Side-chain edits in a minibinder against a bacterial MazG domain protein

The target is a bacterial MazG nucleotide pyrophosphohydrolase domain protein, and the sequence used here may represent a single domain of it.

Target sequence: MKENIIEEILAERDRQDHKWGEQNHNPIEWCAILVEEVGEVSKAALETYFKYNGKDSYSEYRKELIQVSAVAMAMVECLDRIK

The site is mostly helical and is addressed by a minibinder of 94 residues.

Starting binder sequence: SLPGESLEERVRREALAGNQANFNIAITSMIVALEEGNSEVVHRAARALRILAGNMRFLDPAAAERATEELYARLREELPDPANVELGIRLFRQ

Predicted starting complex, target first:
Amino acid sequence: MKENIIEEILAERDRQDHKWGEQNHNPIEWCAILVEEVGEVSKAALETYFKYNGKDSYSEYRKELIQVSAVAMAMVECLDRIK
Amino acid sequence: SLPGESLEERVRREALAGNQANFNIAITSMIVALEEGNSEVVHRAARALRILAGNMRFLDPAAAERATEELYARLREELPDPANVELGIRLFRQ
């Protein structure tokens, strides 16, 4: 269900804010954070697809995708604070 | 897709291209963060570069070596402060 996924993304956003506080970076700097998470998604996908490092399910891939979504949301929130 | 390319070969080629593109993005972000003094992003970019280089090494070790050399070249050419060049290289190699 889309609603459960949205709730997971919002929970991750709350976790990020509790851990690091409000993050303010320019868009170029935010791209480092975004590609870091995308790199984790790619790593999880490769490991599962090729059965590498004992990975046999896409659970880590799903987890990393929730984190990518949360980072993208934080990026939009940051941009909206400037306007 | 390329003529005569197997599915596995296509998956490897496309994954390599995607990881290389993201590696290049992370290089640019590291340079900007070093110039701006944004230490948090410098460390995050370094971690991104290490993850992406690892993915590329799994897919094509020679391509990963070339990407690493390009990182070093860009840092040396684009950062005016040698201390920032040294910092970027050191954090990538961690």

At one end of the site lie target Trp20 and the loop residues Gln23, His25 and Asn26. A helical stretch follows, in which nonpolar Ile28, Ala32, Ile33, Val35 and Val38 are interspersed with acidic Glu29, Glu36, Glu37 and Glu40. The surface continues past Gly39, Ser42 and Lys43 to a hydrophobic and aromatic end formed by Leu46, Tyr49, Phe50 and Tyr52. The binder meets this site with its first two helices and the loop between them.

All structures and outcomes here are computed predictions, with no experimental measurements behind them. Each variant is made from and compared with the parent sequence, meaning the best design up to that point. Edits always refer to binder positions.

A45L, in helix 2, is computed to be unfavorable. Binder Ala45 only grazes target Ala32, and with leucine in its place the complex cannot be modelled reliably. A likely reading is that the helices approach too closely here to admit a larger, branched side chain.

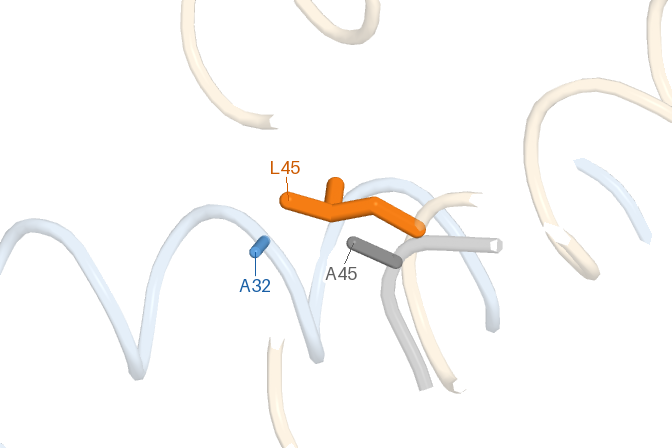
The A45L edit beside target Ala32, with the old side chain in gray, the new one in orange and the target residue in blue. These views use one predicted model apiece and draw its polar contacts as dashes; the text counts only contacts that most of the models share.

N38D, in the loop after helix 1, is computed to be neutral and is not retained. Binder Asn38 hydrogen bonds to target His25 and Glu29 and rests against the latter. Aspartate gives up those bonds and puts a negative charge near Glu29. Elsewhere, binder Asn19 loses its hydrogen bond to target Ser42, binder Asn22 its contact with target Val35, and binder Ser29 its bond to the backbone of target Ala32. The contacts do not explain why these losses cost so little.

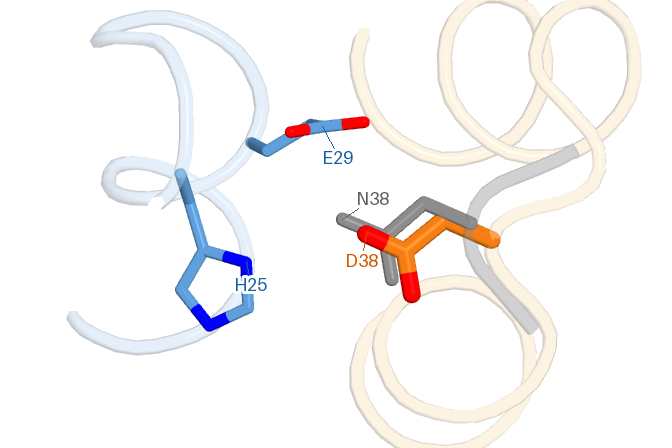
The N38D edit with target His25 and Glu29.

For E8S, in helix 1, the computed effect is negligible, and the parent sequence stands. Binder Glu8 lies against target Phe50, whereas the shorter serine hardly reaches the ring. This contact appears dispensable, perhaps because binder Val11, Arg12 and Phe58 also cover that ring.

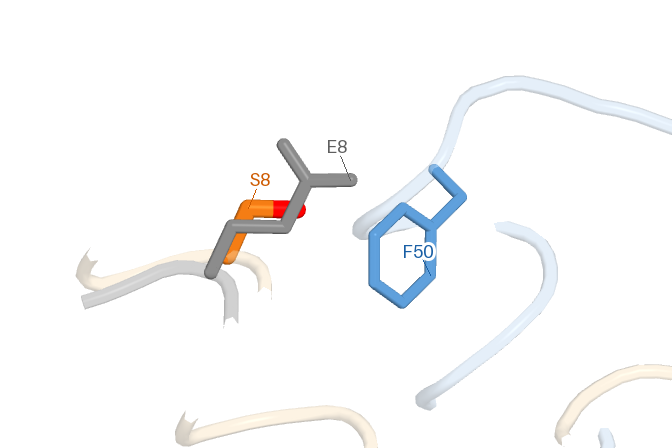
The E8S edit with target Phe50.

The variant N38Y is computed to be unfavorable. Tyrosine replaces the asparagine that bonds to target His25 and Glu29, and no dependable binding mode emerges. Since aspartate also loses those bonds yet is tolerated, the bulk of the ring is a more plausible cause than the missing hydrogen bonds.

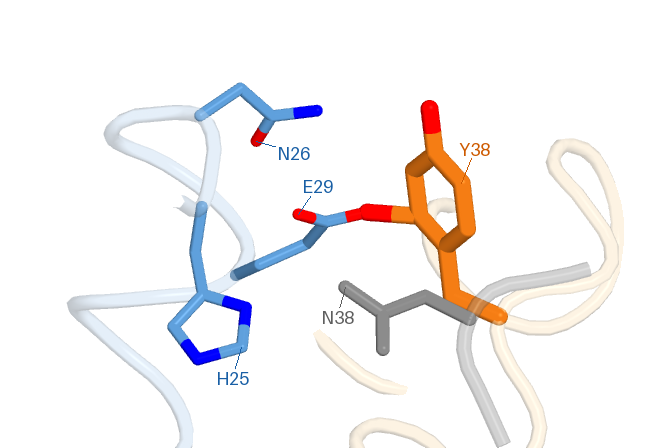
The N38Y edit with target His25, Asn26 and Glu29.

Together, I25F/N38D are computed to be unfavorable. In the parent sequence, Ile25 of helix 1 makes a nonpolar contact with target Val35, and Asn38 bonds to target His25 and Glu29; the variant's placement is uncertain. N38D alone is neutral, so suspicion falls on the phenylalanine, which may fit poorly against Val35. An effect that requires both edits cannot be excluded.

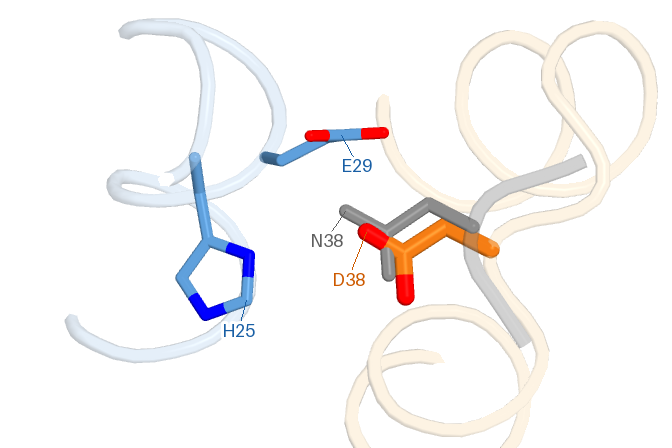
The N38D edit of this pair, with target His25 and Glu29.

I51P/L52S, a pair of neighboring edits in helix 2, is computed to be unfavorable. Binder Ile51 covers target Gly39 and Glu40, and binder Leu52 lightly brushes target Val35 and Gly39. The variant yields no trustworthy complex. Proline lacks the backbone amide hydrogen that a helix uses for bonding, and serine removes nonpolar surface, so either edit could be responsible.

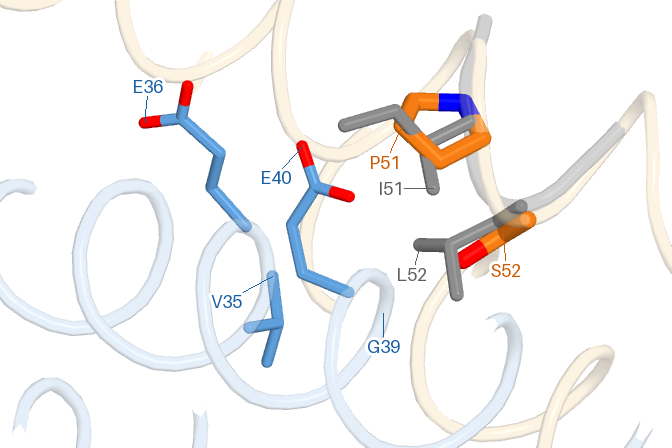
The I51P/L52S variant laid onto the pose of the parent sequence, with target Val35, Glu36, Gly39 and Glu40.

For R12V/L59K, the computed outcome is unfavorable. Binder Arg12, in helix 1, lies against target Phe50, and binder Leu59, in helix 2, meets target Leu46. The new contacts cannot be assigned with confidence. Valine may be too short to reach the ring, and lysine would bring a charge to a hydrophobic contact, but the two effects are not separated.

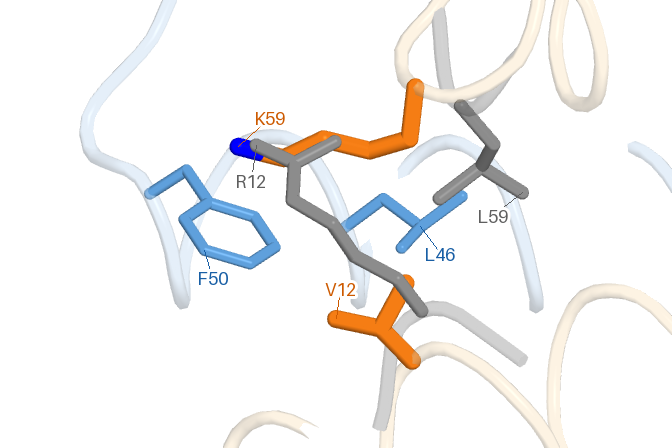
The R12V/L59K edits with target Leu46 and Phe50.

A83E, in helix 4, is computed to make essentially no difference and is not carried forward. Neither alanine nor glutamate keeps a steady contact with the target, consistent with a position outside the interface.

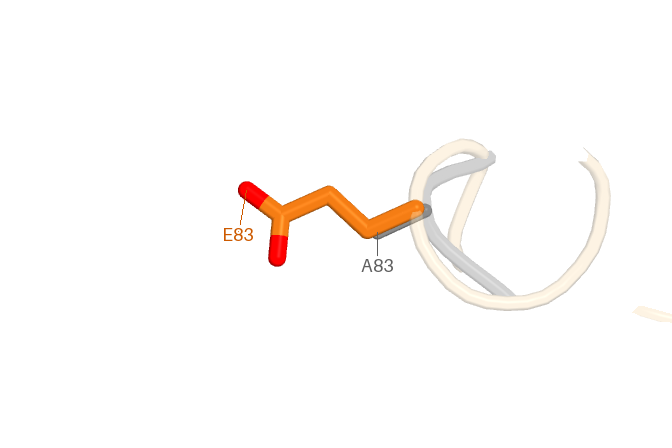
The A83E edit, with no target residue close enough to be drawn.

E8Q/E36R, both in helix 1, is computed to be favorable and becomes the parent sequence. Binder Glu36 sits at the fringe of target Asn26 and Glu29, whereas the arginine that replaces it lies against both and forms a salt bridge with Glu29. Binder Gln8 keeps only a faint contact with target Phe50. Replacing a like charge with an opposite one is the probable source of the gain, particularly as E8S is neutral, although neither edit is tested alone.

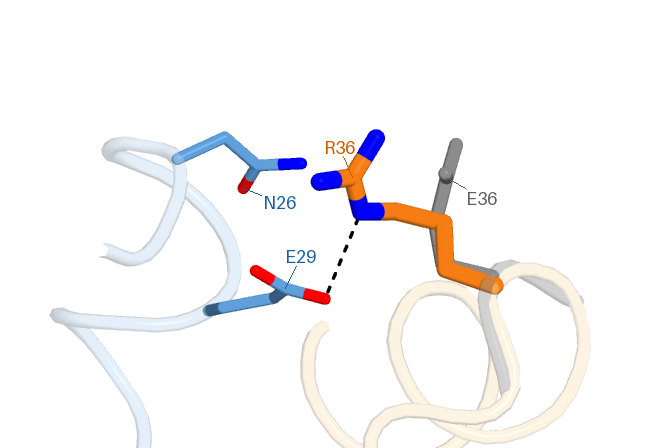
The E36R edit of this pair, with target Asn26 and Glu29.

R47K, in helix 2, is computed to be neutral, and arginine stays. Binder Arg47 forms salt bridges with target Glu36 and Glu40. Lysine keeps the packing and the bridge with Glu36 but loses the bridge to Glu40, while binder Phe58 gains a contact with target Leu46. A positive charge paired with target Glu36 may be sufficient at this position.

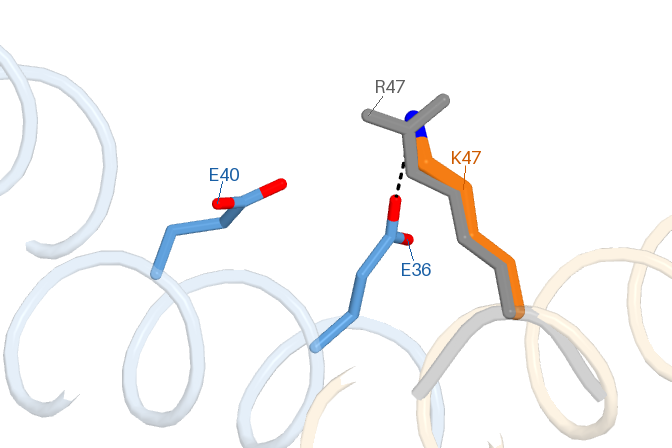
The R47K edit with target Glu36 and Glu40.

The helix 2 pair E40Q/A45M is computed to be strongly unfavorable. Binder Glu40 has only marginal contact with target Trp20, Gln23 and His25, as binder Ala45 does with target Ala32, and the variant has no well-defined position on the target. Crowding by methionine would agree with the A45L result, though a contribution from glutamine remains possible.

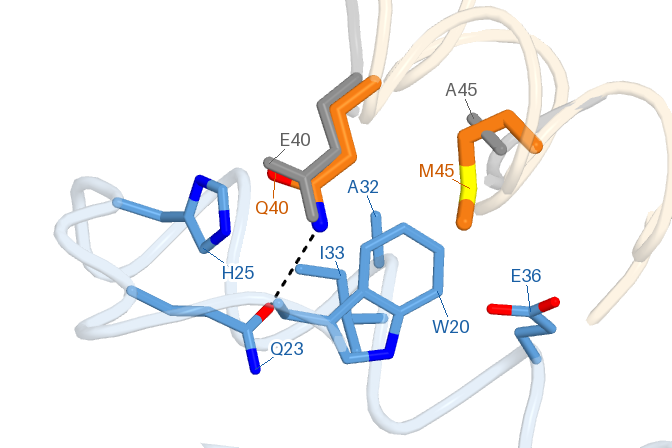
The E40Q/A45M edits with target Trp20, Gln23, His25, Ala32, Ile33 and Glu36.

With I51Y, the computed effect is unfavorable by a wide margin. Binder Ile51 sits over target Gly39 and Glu40, and no reliable arrangement is found for the tyrosine variant. Glycine has no side chain and lets a partner helix come close, so a fit that suits isoleucine may leave too little room for a long aromatic group.

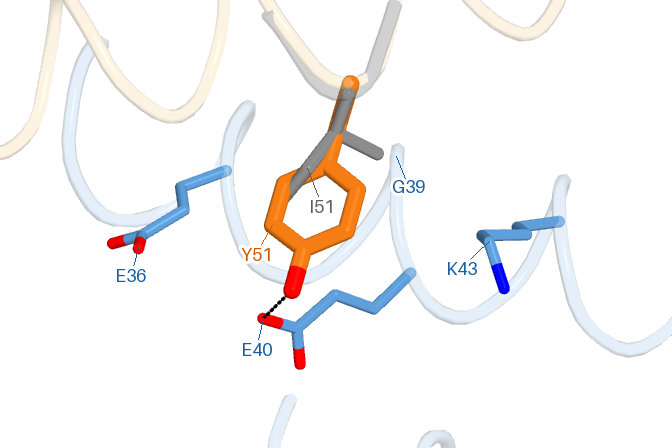
The I51Y edit with target Glu36, Gly39, Glu40 and Lys43.

N38F is computed to be strongly unfavorable. The phenylalanine side chain cannot reproduce the hydrogen bonds from binder Asn38 to target His25 and Glu29, and the modelled complex becomes uncertain. Both aromatic replacements fare poorly while the similarly sized aspartate is tolerated, which suggests that this loop position needs a compact residue.

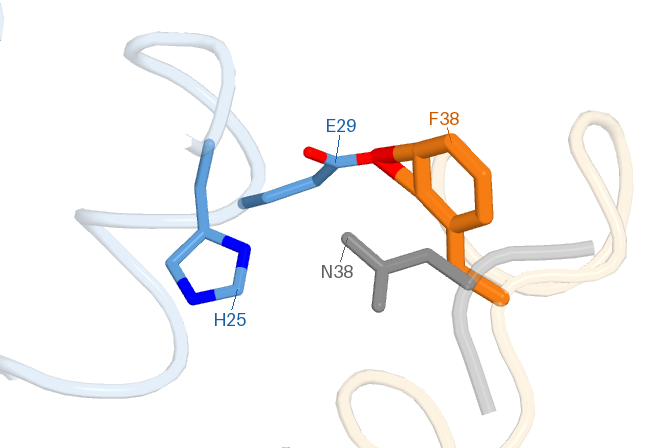
The N38F edit with target His25 and Glu29.

In combination, R36K/R44E are computed to be markedly unfavorable. Binder Arg36 pairs with target Glu29, while binder Arg44, in helix 2, lies against target Ile33 and Glu36 and forms salt bridges with target Glu36 and Glu37. No credible placement of the variant is obtained. Lysine preserves the charge at position 36, whereas glutamate at 44 would face acidic partners. Repulsion there is the likelier explanation, but the edits are not tested separately.

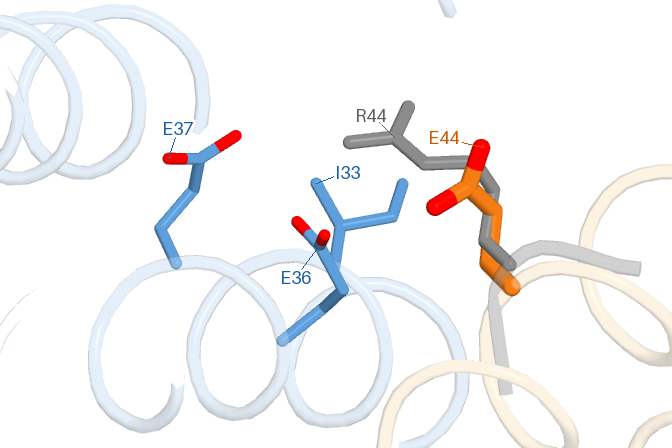
The R44E edit of this pair, with target Ile33, Glu36 and Glu37.

For A33N, in helix 1, the computed result is strongly unfavorable. Binder Ala33 just reaches target Glu29, and the asparagine variant cannot be positioned reliably. So slight a contact does not itself explain the size of the effect. Asparagine is larger, more polar and less suited to a helix than alanine, and any of these differences could matter.

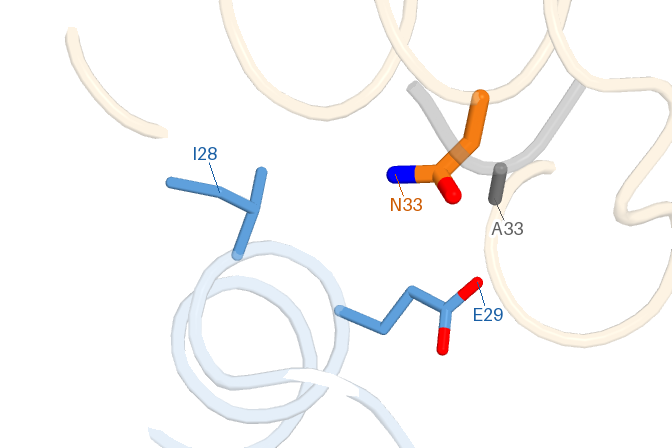
The A33N edit with target Ile28 and Glu29.

E40F, in helix 2, is computed to be favorable and joins the parent sequence. Where binder Glu40 only skims target Trp20, Gln23 and His25, phenylalanine settles against Trp20 and Gln23. The ring probably helps by covering surface that the glutamate leaves unused, and removing a negative charge near an acidic target may also contribute. Glutamate is evidently not required here, which adds to the suspicion on methionine in E40Q/A45M.

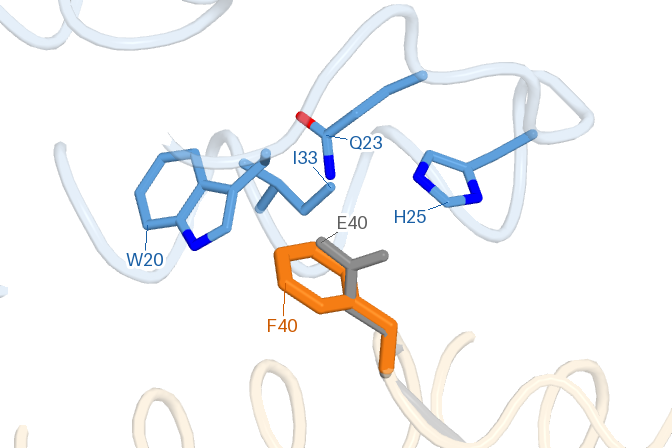
The E40F edit with target Trp20, Gln23, His25 and Ile33.

G18F, in helix 1, is computed to be favorable and is retained. Binder Gly18 has no persistent target contact, whereas phenylalanine reaches target Val38 and Ser42. Elsewhere, binder Phe40 gains a contact with target Ile33, and binder Arg47 loses its salt bridge to target Glu40. The new ring plausibly fills vacant space, and replacing glycine may also steady the helix. As with R47K, the bridge to Glu40 appears expendable.

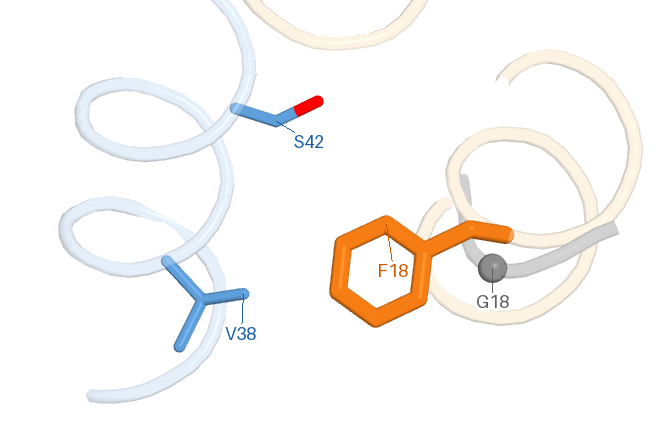
The G18F edit with target Val38 and Ser42.

The best design of the series carries E8Q/G18F/E36R/E40F. It is computed to be far more favorable than the starting design, and its interface is predicted with confidence.

Final binder sequence: SLPGESLQERVRREALAFNQANFNIAITSMIVALERGNSFVVHRAARALRILAGNMRFLDPAAAERATEELYARLREELPDPANVELGIRLFRQ

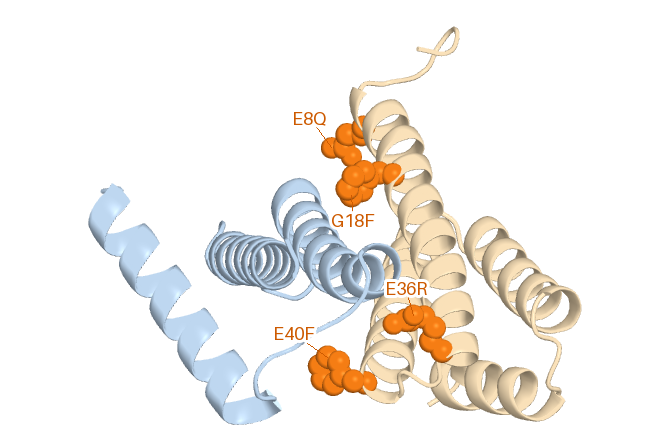
The whole final complex, with the target in pale blue, the binder in pale orange and the side chains that differ from the start as orange spheres.

The predictions favor a binder that answers the target's acidic residues with positive charge. Binder Arg36 pairs with target Glu29, binder Arg44 with target Glu36 and Glu37, and binder Arg47 with target Glu36, a role that lysine fills about equally well. They also favor aromatic side chains at two otherwise underused positions: binder Phe18 against target Val38 and Ser42, and binder Phe40 against target Trp20, Gln23 and Ile33.

Nonpolar packing carries much of the remaining modelled interface. Binder Ile25, Val32, Ala48, Ile51 and Leu52 follow the target helix from Ile28 to Glu40, and binder Val11, Arg12, Phe58 and Leu59 cover the end around target Leu46 and Phe50. Binder Asn19, Ser29, Asn38 and Asn55 add hydrogen bonds, although most of these packing and polar residues are not varied individually. Binder positions 8 and 83 tolerate the edits tried.

The predictions disfavor aromatic rings at binder positions 38 and 51, and probably 25, as well as larger replacements for Ala33 and Ala45. On the weaker evidence of paired edits, they also argue against negative charge at 44, proline and serine at 51 and 52, and valine and lysine at 12 and 59. A light contact therefore does not always signal spare room: the favored binder stays compact where the two proteins appear to sit close, adds rings where there is surface to cover, and presents basic side chains to the target's glutamates.